# Minibinder variants against the ClpB Clp R domain

An exposed helical phenylalanine marked this site on the Clp R domain of the chaperone ClpB from Brucella suis biovar 1. The site also included a short strand and an acidic loop.

Target sequence: IEKYTERVRGFIQSAQTFALSSGNQQFTPEHILKVLIDDDEGLAASLVERAGGRVGDVRMGLQSALEKLPKVSGGNDQLYLSQPLAKVFSLAEELASKAGDSFVTVERLLTALAMEKSAKTSEILSAAGVTPTALNRVINDMRKG

Starting binder: NVIKIFIRLDDGSVEKRRITLRDLRAMIRQAKRAVRRSGSDLDRRHLAFLQEMKTLLLNGEPFKNRPQ

In silico complex, binder last:
């Protein structure tokens, strides 16, 4: 967690509360993408649009995927890290390291969500017209300033 | 005062996350926007969940188990 910016850590916390309130035991990439796209400062949504994607399609795909996630009754208050999300986090850390970043940022986490094939978020983003290649171009252009 | 939530990792260890009043206020603002945009059941449940957490934190009451 200390490898992540304060802003990303806040998004992770928000996603955890969303998963708990939804009745999910599994903490998944869908939960992470949901809170990123809902953020009113809109960095992730802006990146999707600048990459040629359709934010509305991302939101619709997420709605469907989140509603299909298994729910439990009578459980404890623990949440389990899903294997796809563990892989997304590992990939995001690798991307940040290769870019020379000291911390994992929103844009690296979003790219990892798009790249990790075991994560439903890669399908959702692809169907909305977002590719990792396009995200990388947008992020590189943003950093030229 | 903080609220603690826990996540279990694949190796069986448990990570703890602390949620402050400032965190809750920020999350509630975002959740209200989400409800306005979508009107979905999941977004409404999330907002209600966060508002209950805030009430418990302000009253010094322990956070309940999951709403199931």

Nothing was assayed: all structures and binding effects were a model's predictions. Each variant was built on the best design so far, called the reference. Mutations were always in the binder, and the residues they touched belonged to the target.

## D10Y/R37E

Loop residue D10 grazed target L81 and Q83, while R37 in helix 1 formed a salt bridge with D38 and lay against R59. In predicted binding, this variant underperformed the reference. Y10 packed against Q83, but E37 found no steady partner. An acid probably suited the surroundings of target D38 poorly, though the tyrosine may also have cost something.

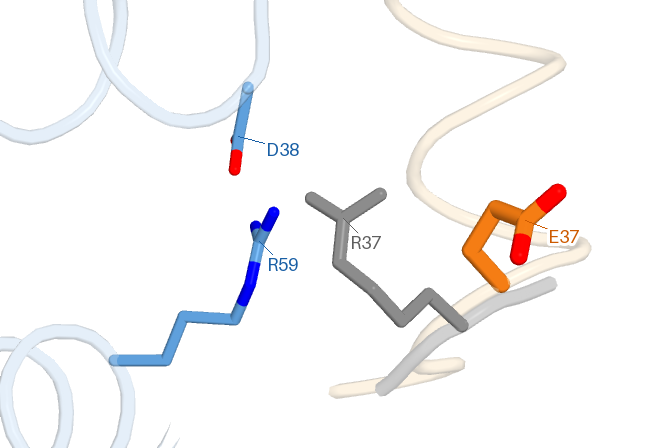
R37E, with the old side chain in gray, the new one in orange, and target D38 and R59 in blue. Dashes in these pictures mark polar contacts in a single prediction; the discussion ignores those that don't recur across predictions.

## H46N/F49Q

In helix 2, H46 hydrogen-bonded to target T17 and the F18 backbone, and F49 covered T17, L20 and S21. The pair of mutations hurt modelled binding. The binder shifted, with N46 touching only F18 and Q49 only S21. Swapping two rings for amides likely left this target helix less well covered.

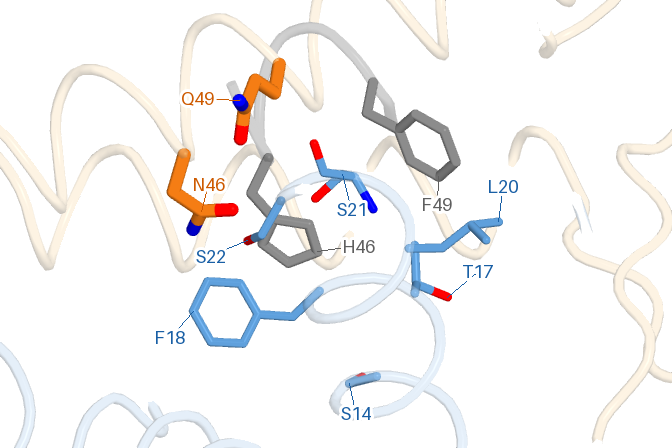
H46N/F49Q beside target T17, F18, L20 and S21.

## R8V/D10Y

R8 in strand 1 paired its backbone with target L79 and L81 and rested on Y80; D10 lay near Q83. When R8V/D10Y was introduced, computed binding declined. V8 kept the pairing and the Y80 contact, and Y10 met Q83, so their contacts offered no clear explanation. Both variants containing D10Y fared worse, but neither isolated it.

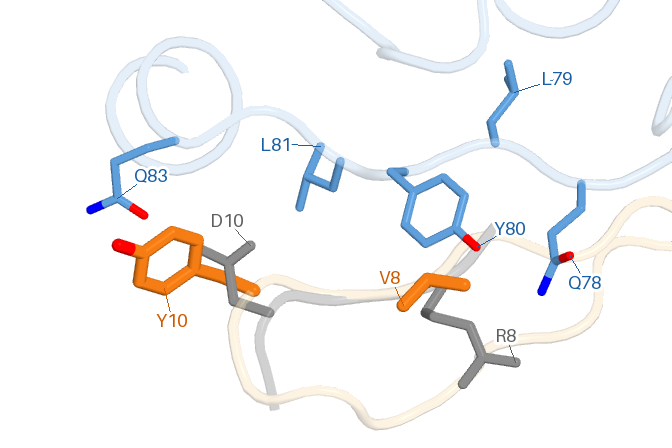
R8V/D10Y with target Q78, L79, Y80, L81 and Q83.

## R33N/H46N

R33 in helix 1 formed a salt bridge with target D40, and H46 sat over T17, F18 and S21. This variant's predicted binding fell far below the reference's. N33 hydrogen-bonded to D40, while N46 bonded to S21 and lost T17. Giving up both a charge pair and the hold on T17 may explain the large drop.

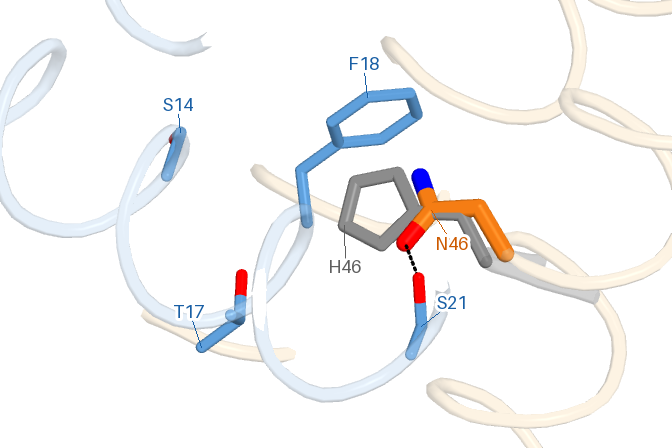
H46N among target S14, T17, F18 and S21.

## M27Q/R45K

M27 in helix 1 lay against target Q13 and S14, and R45 in helix 2 hydrogen-bonded to the S21 backbone. These mutations slightly helped predicted binding, and the variant became the reference. Q27 hydrogen-bonded to Q13 and T17, whereas K45 only brushed S21. An amide plausibly matched this polar patch better than methionine, although it was not tested alone.

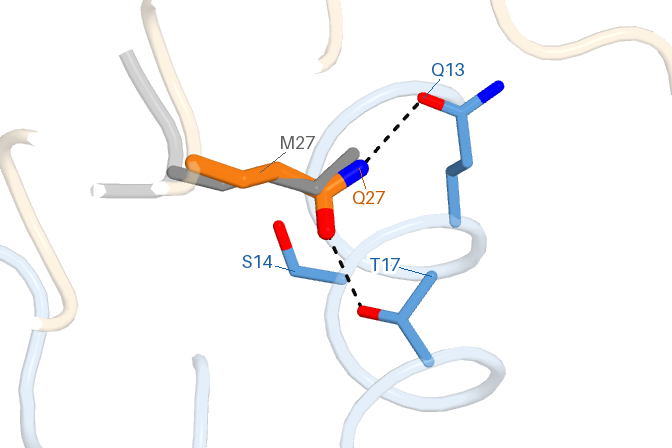
M27Q facing target Q13, S14 and T17.

## L42F/R66N

L42 in helix 2 nestled against target F18, S22 and L66, while loop residue R66 hardly reached D77. With L42F/R66N, modelled binding held steady, and the reference stayed. F42 added contacts with Q63 and E67, and N66 had no lasting partner. The patch apparently had room for a ring without clearly rewarding it.

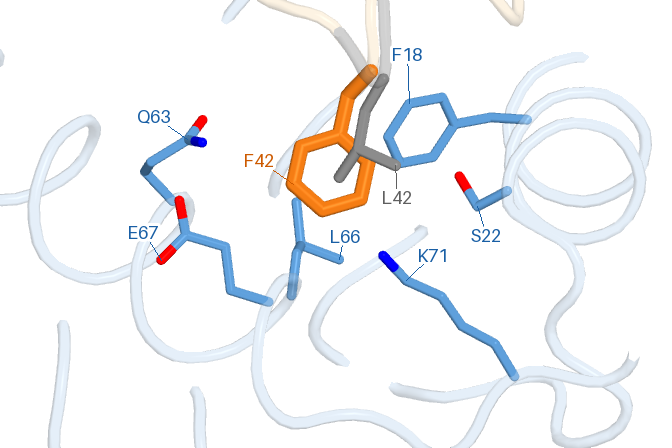
L42F with target F18, S22, Q63, L66 and E67.

## D10P/L50V

D10 skimmed target Q83 and A86, and L50 in helix 2 rested on T17. This variant slightly outperformed the reference in predicted binding and replaced it. P10 packed against L81; V50 drew back from T17, which binder M53 now touched. Proline may have supplied nonpolar contact and stiffened the loop, but its share of the gain was unresolved.

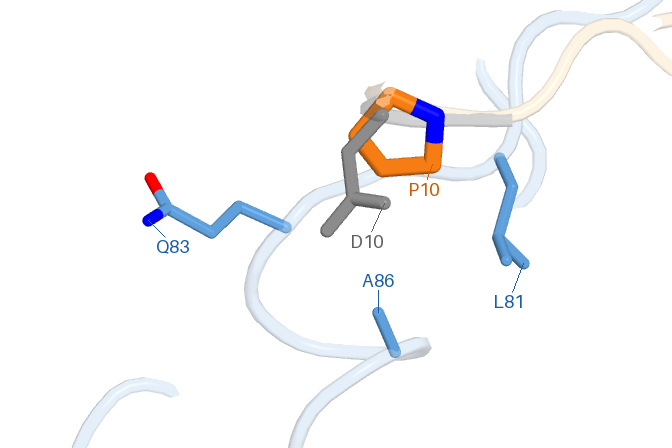
D10P near target L81, Q83 and A86.

## K45R/N65R

K45 made only glancing contact with target S21, as did loop residue N65 with D77. Arginines here left computed binding about the same and were not kept. R45 remained peripheral, while R65 bonded to the L20 backbone and lay along G75 and N76. Losses elsewhere, including the bond from binder H46 to target T17, may have offset this.

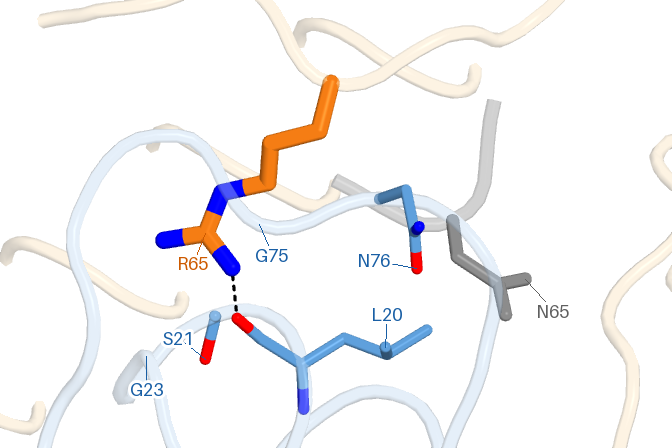
N65R near target L20, G75 and N76, with the old binder laid onto the new pose.

## H46L/K64H

H46 both hydrogen-bonded and packed at target T17 and F18, and loop residue K64 grazed D77. When H46L/K64H was introduced, predicted binding barely moved, so the reference stood. L46 covered T17, F18 and S21 without those bonds, and H64 stayed marginal. Set beside the asparagine variants, this suggested that coverage mattered more than hydrogen bonding at position 46.

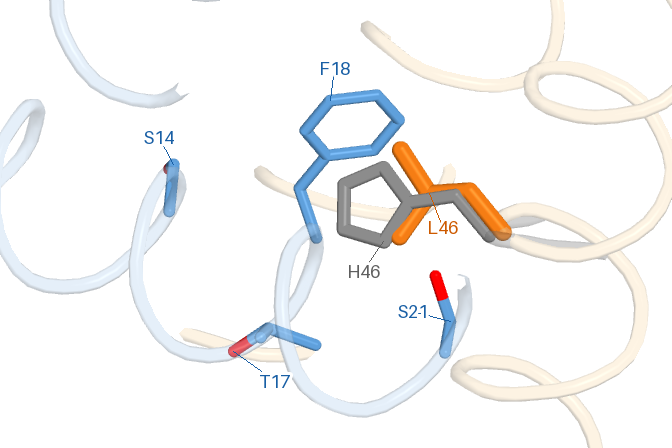
H46L against target S14, T17, F18 and S21.

## I7F/V14Y

I7 in strand 1 contacted target Q16 and L79, and V14 in strand 2 scarcely reached Q78. The variant's modelled binding was weaker than the reference's. F7 added L81, but binder P10 lost it, and Y14 gained nothing. The ring may have been too bulky beside the paired strands, though the contacts did not settle this.

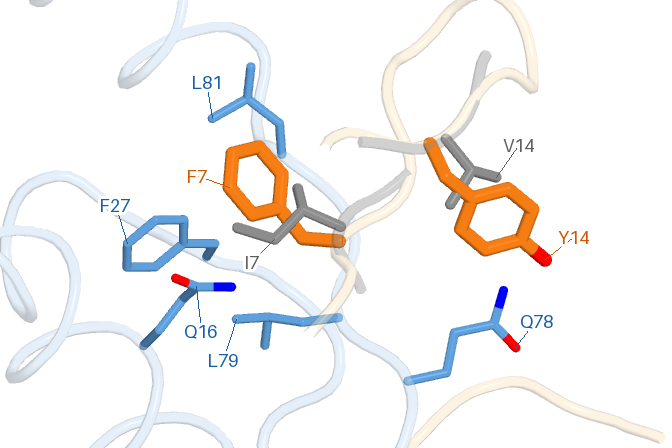
I7F/V14Y with target Q16, F27, Q78, L79 and L81.

## R17Y/M53Y

Binder R17 in strand 2 brushed target I1 and Q16, while M53 in helix 2 leaned on target T17. The two tyrosines made no real difference to expected binding and were dropped. Y17 settled against I1 and Q16, and Y53 traded T17 for a bond to the N76 backbone, perhaps an even exchange overall.

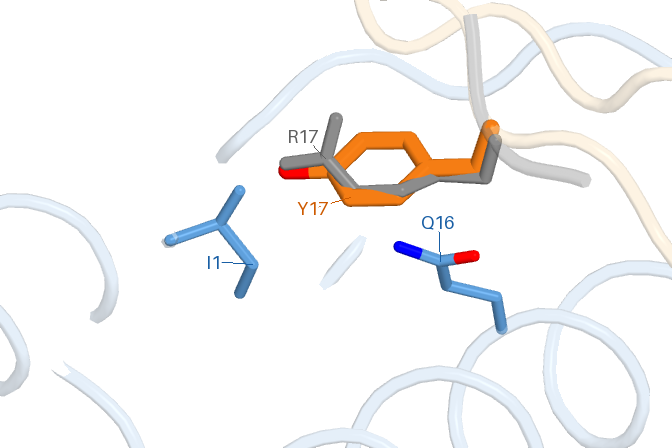
R17Y beside target I1 and Q16.

## D43Y/F49Q

D43 in helix 2 formed a salt bridge with target K34 but sat near the like-charged D38; F49 spanned T17, L20 and S21. With D43Y/F49Q, predicted binding held level, and the reference was retained. The binder shifted, Y43 lay against K34 and Q63, and Q49 kept only S21. Relief from charge repulsion may have balanced the lost contacts.

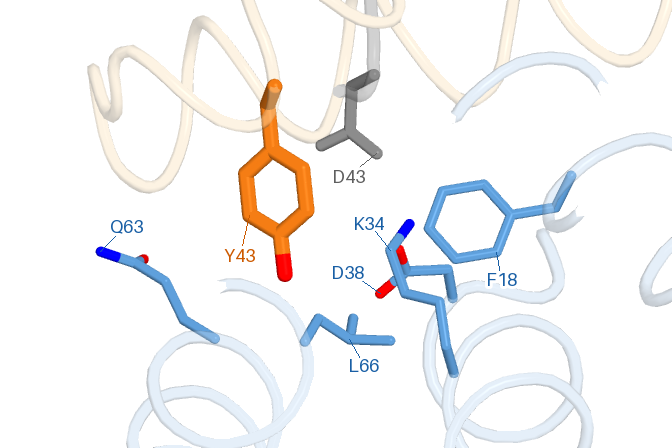
D43Y among target F18, K34, D38, Q63 and L66.

## R8I/L42V

R8 hydrogen-bonded to target Q78, lay on Y80 and paired with L79 and L81; L42 touched F18, S22 and L66. This variant trailed the reference in computed binding. In a shifted pose, I8 lost the strand pairing and bonded to Q16, while V42 reached only F18. Either the displaced strand or the shorter side chain at 42 could have been responsible.

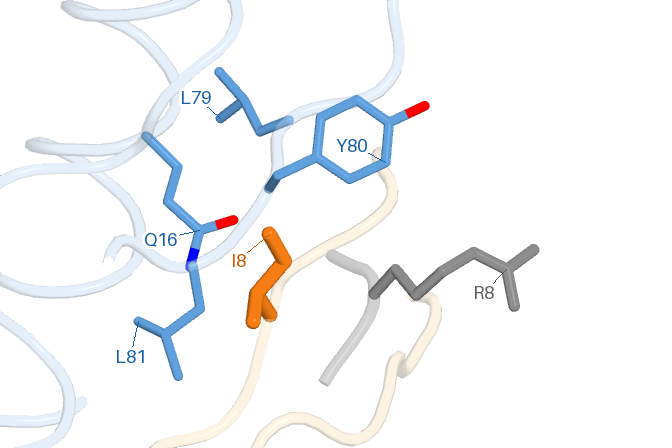
R8I with target Q16, L79, Y80 and L81, the old binder overlaid on the new pose.

## I7L/F49L

I7 sat against target Q16 and L79, and F49 against T17, L20 and S21. The two leucines helped predicted binding and were carried forward. L7 engaged F27, L79, Y80 and L81, as isoleucine had in the starting design, while L49 kept L20 and S21. Leucine's shape may have fitted that hydrophobic cluster better, though neither mutation was tried alone.

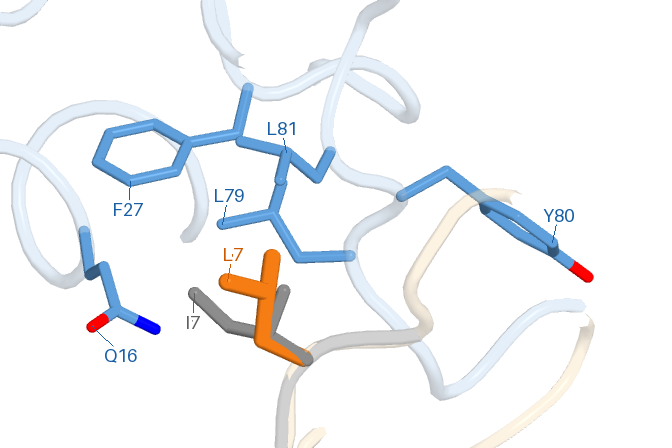
I7L with target Q16, F27, L79, Y80 and L81.

## I7L/D10P/M27Q/R45K/F49L/L50V

The best design combined these mutations and was predicted to bind far better than the start, with a confidently modelled interface.

Final binder: NVIKIFLRLPDGSVEKRRITLRDLRAQIRQAKRAVRRSGSDLDRKHLALVQEMKTLLLNGEPFKNRPQ

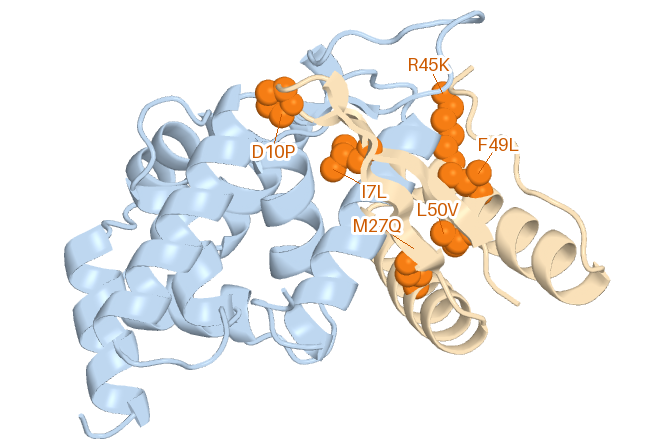
The final complex, with the target pale blue, the binder pale orange and the side chains that differ from the start as orange spheres.

## What the predictions favored

The predictions favored a binder strand paired through position 8 with target L79 and L81. Arginine at 8 also reached target Q78 and Y80, flanked by nonpolar side chains: leucines at 7 and 9 and proline at 10.

Along the target's helix, the preferred design put glutamine at 27 against Q13 and T17. Binder position 42 took leucine or phenylalanine over target F18, position 46 took histidine or leucine over T17 and F18, and leucine at 49 covered L20 and S21. Binder R29, Q30, R33 and R37 met the acidic target stretch from D38 to D40 with basic or hydrogen-bonding groups.

Because mutations came in pairs, the cautions remained tentative. The predictions disfavored variants with asparagine at 46, especially alongside R33N, an acid at 37, β-branched residues at 8, valine at 42, or aromatic rings at 7, 10 or 14. Extra contacts from the binder's C-terminal loop brought no clear predicted gain.